# Fitting a minibinder to a Streptomyces DUF4440 protein

The target was a DUF4440 domain-containing protein from Streptomyces, possibly a single domain of it. Its site combined a helical surface with a neighbouring strand and loops, and the minibinder lay against it with a four-stranded sheet.

Target sequence: MSQESEDVNAAIAGELRLMDPAVRASRSLAGALLDPEFVEVGASGRRWTYEEMLSALPGLDGGGADRPRHEPSDMAGEVLGPGLVHLTYETVLDGARARRSSLWRRRAGETAWRMYYHQATPVPAGAGSPDRTPPAPDGPA

Starting binder: MKRGSVRAFDIGDYVVYIYRSDEEVYLFIFKKGDVDPKVIKLPAEEVKSINFSRVLSLVKRALRQ

The predicted pose of the binder on its target:
């Protein structure tokens, strides 16, 4: 497997891990997956920092332990430079579709990949639909 | 890397994500509550159907390594 494929796979693995409710509920596990300089612009348009996201993540999934596991679609990754991977994908969470972009970073001298940036863009409901579809929640999918 | 689909399976203490792109399948196997997954690359022809029985078989093989 090429180094570029390994780097993309490491970023994809990290993205998928942040979708795990047990990881999102653990400050230590989620904190290991976010870069200290992490920033997100959520589907609401709100900007979140590292500390804000770690504090909010447990509540962003709601309280239901039986919520469906998220299955992203159309997922792709590309190495943009040393230690930098760009992921794009789509989600439908509780009927709310969003197109998502993440930057994953491995700092020089380190082995861990961490999410440096995430942005979610809501996809509007189709023509003629009521506007009853709630927006996707903020935070990584 | 080309665009691909993801399926997720819960198998005991593990969550397995299957990422299928054009000619390749990747298994991302992680223990619940752990951040270090095992990643296995397979040719797509070896995984022609994705159901629970097939996924369980692949996971058992991968964990013996």

All structures and outcomes were computed, by comparing predicted interfaces, and none was measured. Each variant put one or two swaps into the incumbent, the best binder so far, and was judged against it.

## The first strand and its neighbours

The p.Gly4Val and p.Tyr26Asp swaps together were predicted to hurt binding severely. In the binder's first strand, Gly4 had made backbone hydrogen bonds with target Asp74 and Met75, while Tyr26, in its third, had rested against target Met1 and Asn9. The variant could not be placed reliably. A branched valine may have crowded the paired backbones, or aspartate may have been a poor substitute for the ring. The starting design remained the incumbent.

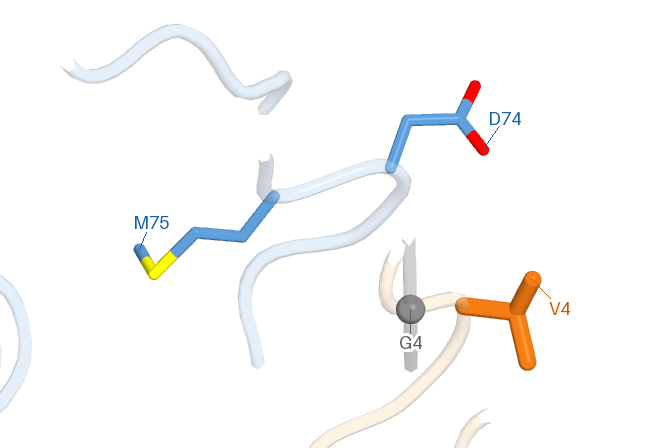
The p.Gly4Val swap, with the old residue in gray, the new one in orange and target Asp74 and Met75 in blue. Throughout, dashed lines are the polar contacts of just the one model drawn; a bond that most other predictions lack is treated as absent in the text.

Compared with the incumbent, the binder carrying p.Gly4Gln and p.Val15Gln showed a large loss of predicted affinity. It again put a side chain at binder position 4, and it replaced the second-strand valine that had leaned on target Arg69. No dependable binding arrangement emerged, so neither swap could be singled out.

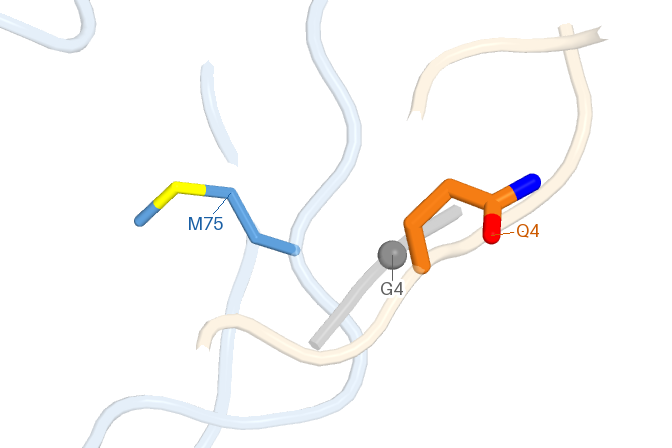
The p.Gly4Gln swap beside target Met75.

In the p.Met1Phe and p.Tyr17Ala variant, the binder's modelled hold was far weaker. Binder Met1 had touched target Val8, and binder Tyr17 had both covered target Leu16 and hydrogen-bonded to its backbone. Alanine lacks the ring and hydroxyl for that double role, a plausible cause, although the new complex was too uncertain to confirm it.

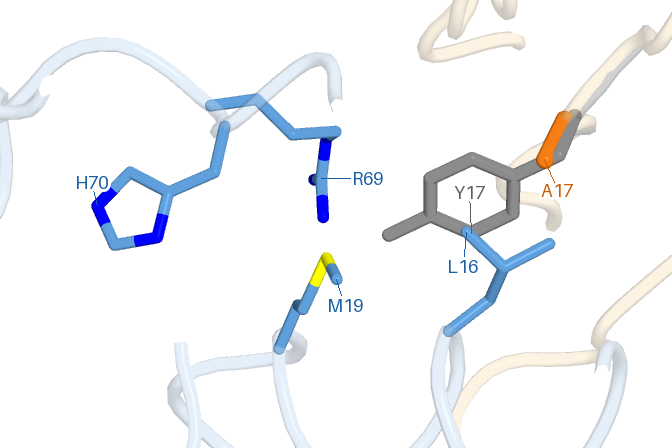
The p.Tyr17Ala swap, with the variant laid onto the earlier design's pose, near target Leu16, Met19, Arg69 and His70.

There was reason to expect that p.Arg7Glu with p.Tyr26Arg made binding weaker. Binder position 7 only grazed target Glu71, whichever charge it carried. The new Arg26 hydrogen-bonded to target Ser5 and Asn9 but no longer reached target Met1. Meanwhile, binder Tyr19 lost its grip on target Ile12 and Met75, which may have cost more than the new bonds repaid.

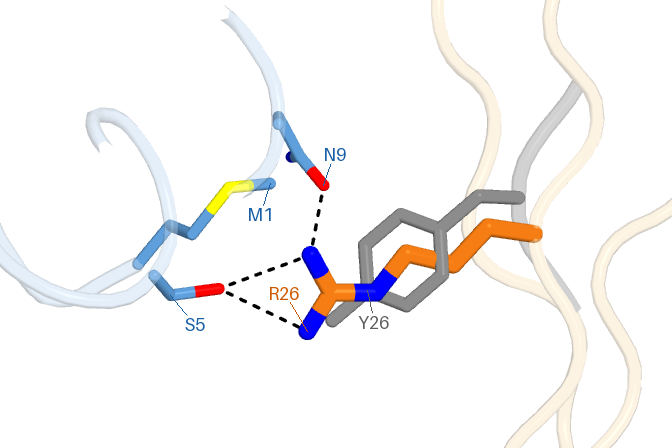
The p.Tyr26Arg swap with target Met1, Ser5 and Asn9.

The binder was modified through p.Gly4Tyr and p.Ala8Tyr, and its predicted affinity fell. Both swaps lay in the first strand, where Ala8 had touched target Arg69 and used its backbone to hydrogen-bond to target Glu71. The variant's placement was uncertain, leaving open whether one ring or both had disturbed the strand.

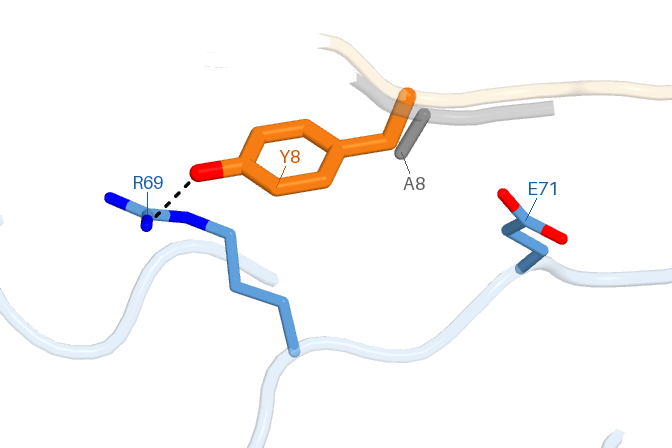
The p.Ala8Tyr swap with target Arg69 and Glu71.

The p.Met1Glu change was about neutral for predicted binding. At the binder's tip, glutamate gave up methionine's contact with target Val8 and found no lasting partner. Binder Val35 also lost its backbone hydrogen bond to target Arg17. Neither contact seemed essential, and the incumbent stayed.

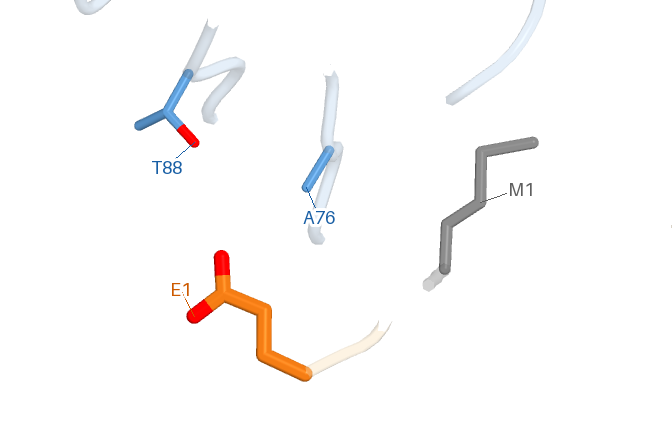
The p.Met1Glu swap, with the old binder laid onto the new pose, near target Ala76 and Thr88.

## The third and fourth strands and their surroundings

Against the incumbent, the binder carrying p.Phe28Leu showed a loss of computed affinity. From the binder's third strand, Phe28 had spanned Asn9, Ile12, Ala13 and Leu16 on the target helix. Leucine reached only Ala13, and the bond from binder Val35 to target Arg17 disappeared too. Being hydrophobic was apparently not enough without the reach to cover this surface.

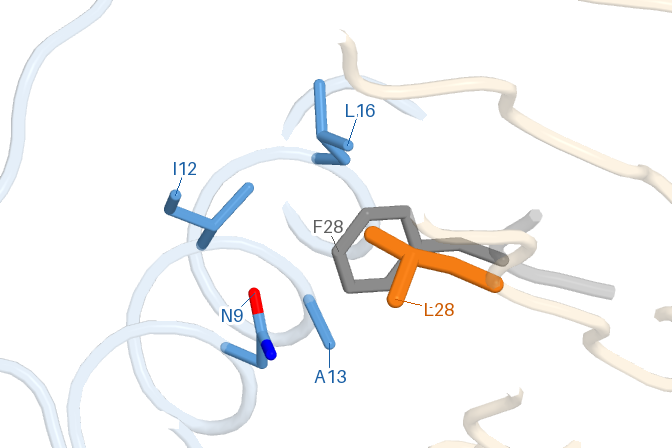
The p.Phe28Leu swap facing target Asn9, Ile12, Ala13 and Leu16.

In the p.Asp10Trp and p.Lys32Trp variant, the predicted hold on the target was much weaker. Binder Asp10 had formed a salt bridge with target Arg69, while Lys32, in a binder loop, had placed a positive charge near that same arginine. The tryptophans removed the attractive and repulsive charges alike and added considerable bulk. No trustworthy complex was available to separate those effects.

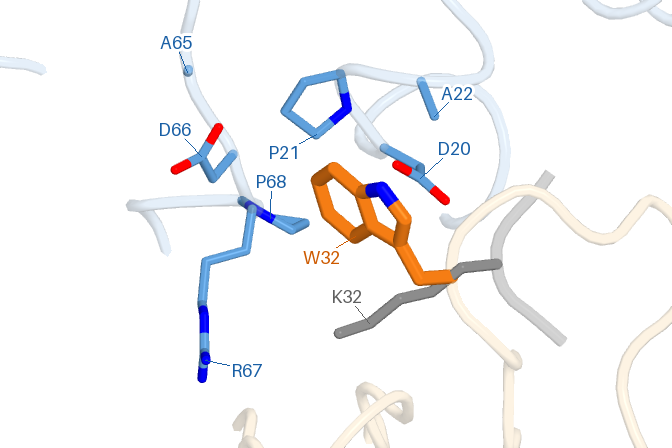
The p.Lys32Trp swap near target Asp20 to Ala22 and Ala65 to Pro68.

The pairing of p.Phe28Met with p.Leu56Arg was expected to make binding much stronger. Long and flexible, binder Met28 kept contact with target Asn9, Ile12 and Ala13, while binder Val6 picked up target Leu16. Binder Pro37 met target Ala13, binder Lys31 replaced Val35 as a backbone partner of target Arg17, and binder Lys32 no longer sat close to target Arg69. Position 56, in a binder helix, had no persistent target contact before or after. Methionine thus offered the more direct explanation, but an indirect effect of arginine remained possible. Both swaps were carried forward.

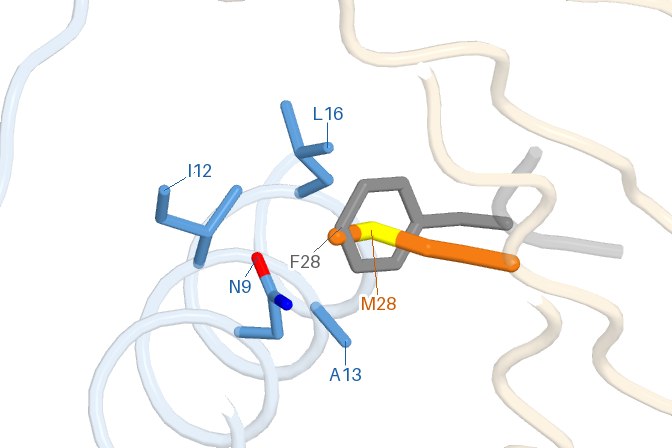
The p.Phe28Met swap facing target Asn9, Ile12, Ala13 and Leu16.

The new incumbent was altered through p.Lys41Pro, and its modelled affinity fell. Lys41, in the binder's fourth strand, by then had no regular partner, and proline merely brushed target Met1, so the contacts did not explain the loss. Proline lacks a backbone amide hydrogen and may have unsettled the strand.

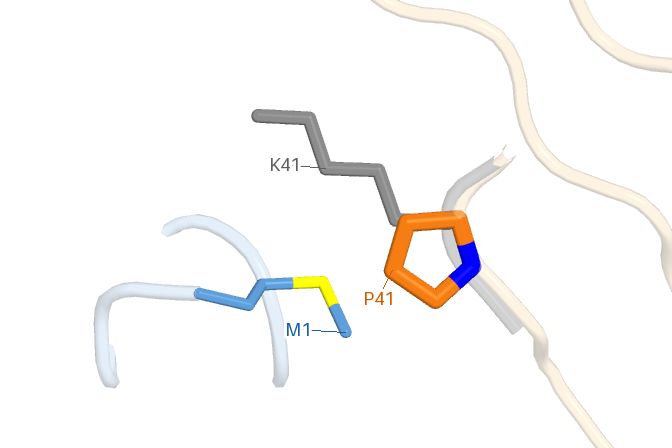
The p.Lys41Pro swap beside target Met1.

The p.Val39Ile change helped predicted binding. Also in the fourth strand, valine had only skimmed target Met1 and Asn9, whereas isoleucine settled against Asn9. Its extra carbon probably closed a small gap while preserving the branched shape that suits a strand. This variant became the incumbent.

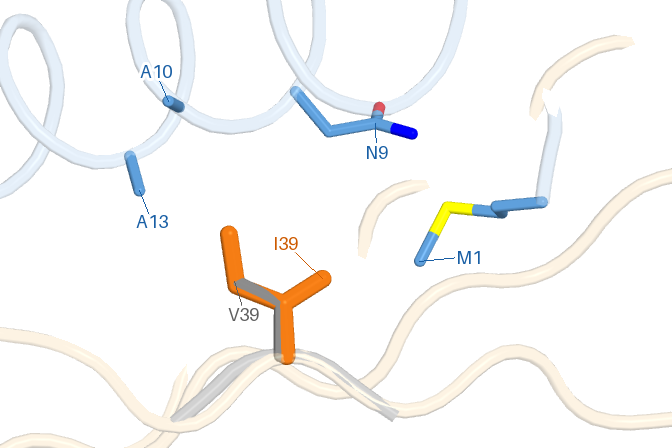
The p.Val39Ile swap with target Met1, Asn9, Ala10 and Ala13.

Relative to that incumbent, the binder carrying p.Phe30Asn showed a steep loss of predicted affinity. The third-strand ring had lain across target Ala13 and Arg17, and asparagine retained only Arg17. Binder Ile39 gained contact with target Ala13, but this apparently could not replace a broad aromatic face.

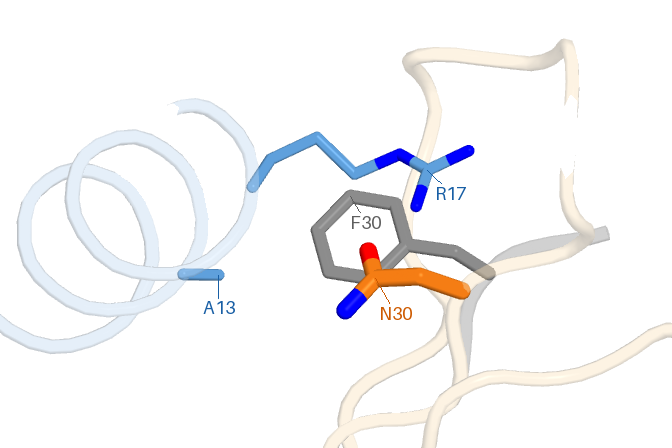
The p.Phe30Asn swap with target Ala13 and Arg17.

## Across the face of the sheet

In the p.Asp10Ser and p.Tyr19Arg variant, the binder's computed hold was far weaker. Serine forfeited the salt bridge to target Arg69. In the binder's second strand, Arg19 preserved tyrosine's contact with target Ile12 and its hydrogen bond to the backbone of target Met75, but no longer nestled against that methionine. Either loss could have mattered.

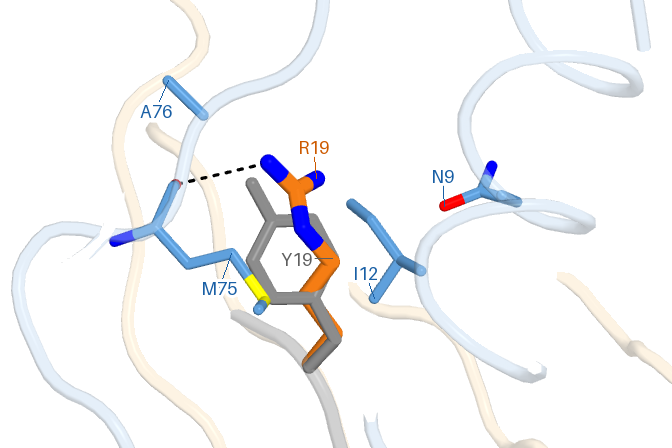
The p.Tyr19Arg swap among target Asn9, Ile12, Met75 and Ala76.

There was reason to expect that p.Gly4Thr with p.Phe30Tyr made binding much weaker. Locally, little looked amiss: binder Thr4 kept the backbone pairing and touched target Met75, while binder Tyr30 left target Ala13 but hydrogen-bonded to target Asp20. Elsewhere, however, binder Tyr17 lost its bond to target Leu16, and binder Tyr19 parted from target Met75. The sheet may have shifted to accommodate the new groups.

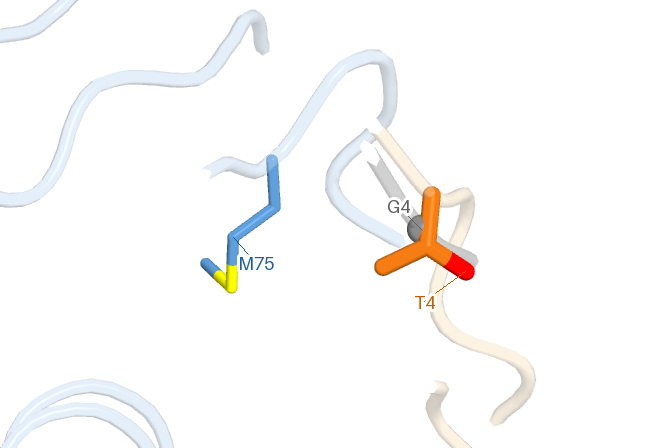
The p.Gly4Thr swap beside target Met75.

The binder was modified through p.Tyr19Glu and p.Asp34Met, and its predicted affinity fell sharply. Glutamate put a charge where the ring had met the hydrophobic Ile12 and Met75 of the target, probably a poor match. In a binder loop, Asp34 had bonded to target Arg17 through its backbone, which methionine could in principle also do. The complex was too uncertain to show what survived.

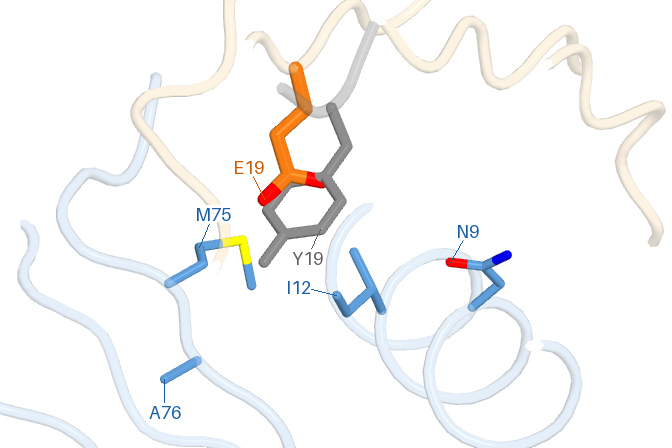
The p.Tyr19Glu swap among target Asn9, Ile12, Met75 and Ala76.

The combined p.Ala8Tyr and p.Val15Asp change was predicted to help binding. Binder Tyr8 maintained alanine's contacts with target Arg69 and Glu71. Binder Asp15 formed salt bridges with target Arg17 and Arg69, where valine had simply touched the latter. That charge pairing plausibly outweighed the nearness of target Asp20, the loss of binder Asp10's salt bridge and the loss of binder Tyr17's hydrogen bond to target Leu16. Both swaps entered the incumbent. The tolerance of Tyr8 here also pointed to position 4 as the trouble in the earlier double-tyrosine variant.

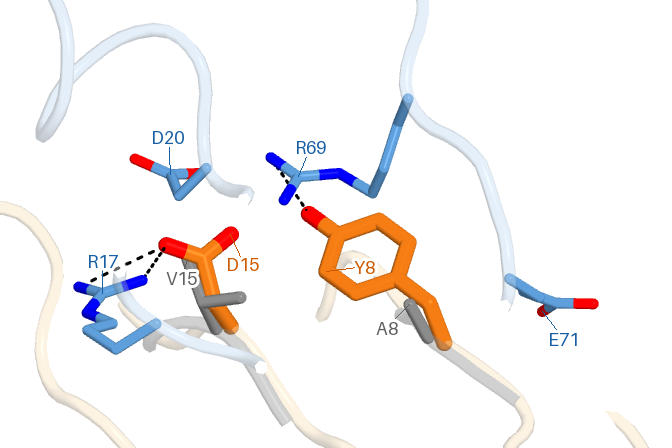
The p.Val15Asp and p.Ala8Tyr swaps with target Arg17, Asp20, Arg69 and Glu71.

Compared with this incumbent, the binder carrying p.Tyr26Phe and p.Met28Ala showed a loss of modelled affinity. Binder Phe26 still lay against target Met1 and Asn9, but Ala28, like leucine before it, reached only target Ala13. Binder Arg3 also let go of target Asp74, while binder Tyr17 gained hydrogen bonds to target Arg17 and Asp20. Poorer coverage of the helix was again a likely contributor.

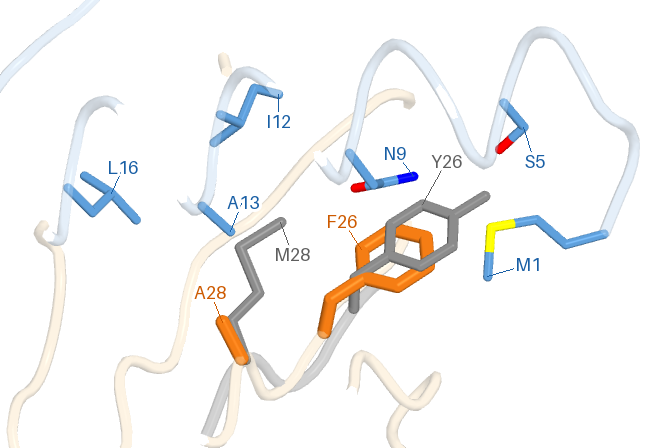
The p.Tyr26Phe and p.Met28Ala swaps with target Met1, Ser5, Asn9, Ile12, Ala13 and Leu16.

## The binder's N-terminal loop

In the p.Arg3Trp and p.Arg7Phe variant, the predicted hold was much weaker. Binder Arg3 had stretched along target Asp74 and Ala76, hydrogen-bonding to the Asp74 backbone and to target Thr88. Tryptophan kept only the Ala76 contact. Since binder position 7 still scarcely reached target Glu71, the loss of Arg3's polar contacts was the likelier cause.

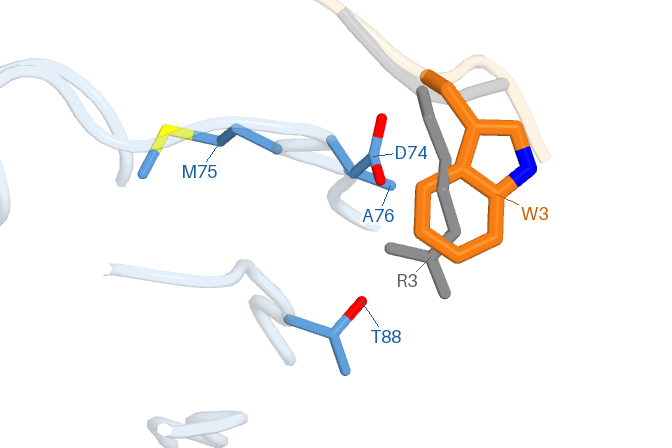
The p.Arg3Trp swap with target Asp74, Met75, Ala76 and Thr88.

Together, p.Met1Lys and p.Lys2Ile were expected to make binding neither appreciably stronger nor weaker. Binder Lys1 kept methionine's contact with target Glu78 but not Ala76. Binder Ile2, replacing a largely unengaged lysine, touched target Val8 and paired backbones with target Gly77. Binder Arg3 traded its hydrogen bonds for a salt bridge with target Asp74, and binder Gly4 lost its bond to that residue. Gains and losses seemed to cancel, and the incumbent stayed.

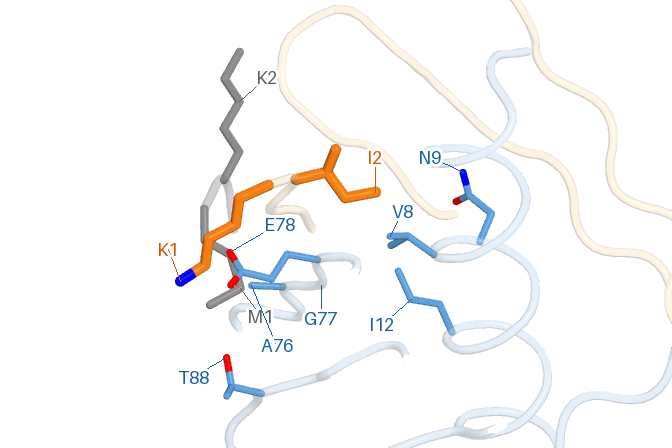
The p.Met1Lys and p.Lys2Ile swaps near target Val8, Ala76, Gly77 and Glu78.

## The interface as a whole

The best design carried p.Ala8Tyr, p.Val15Asp, p.Phe28Met, p.Val39Ile and p.Leu56Arg. It was predicted to bind far better than the starting binder, and its interface was modelled with confidence.

Final binder: MKRGSVRYFDIGDYDVYIYRSDEEVYLMIFKKGDVDPKIIKLPAEEVKSINFSRVRSLVKRALRQ

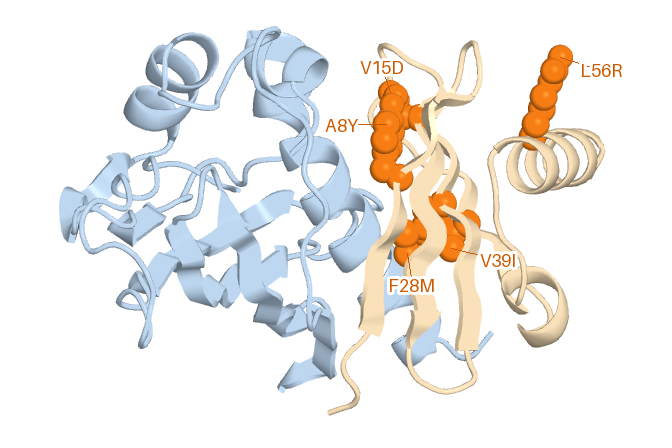
The whole final complex, with the target in pale blue, the binder in pale orange and side chains that differ from the start as orange spheres.

Along the target helix, the predictions favored broad, largely nonpolar coverage: binder Met28 reaching target Asn9, Ile12 and Ala13, binder Phe30 over target Ala13 and Arg17, and binder Ile39 against target Asn9. Between target Arg17 and Arg69 they favored aspartate at binder position 15, although it was tested only alongside Tyr8.

On the less direct evidence of paired swaps, they also favored keeping binder Gly4 for backbone pairing, Arg3 for polar contacts with target Asp74 and Thr88, and rings at binder positions 17, 19 and 26. Binder position 1 tolerated either charge. The predictions argued against adding a side chain at binder position 4, a charge at 19 or 26, leucine or alanine at 28, a small polar residue at 30, or proline at 41.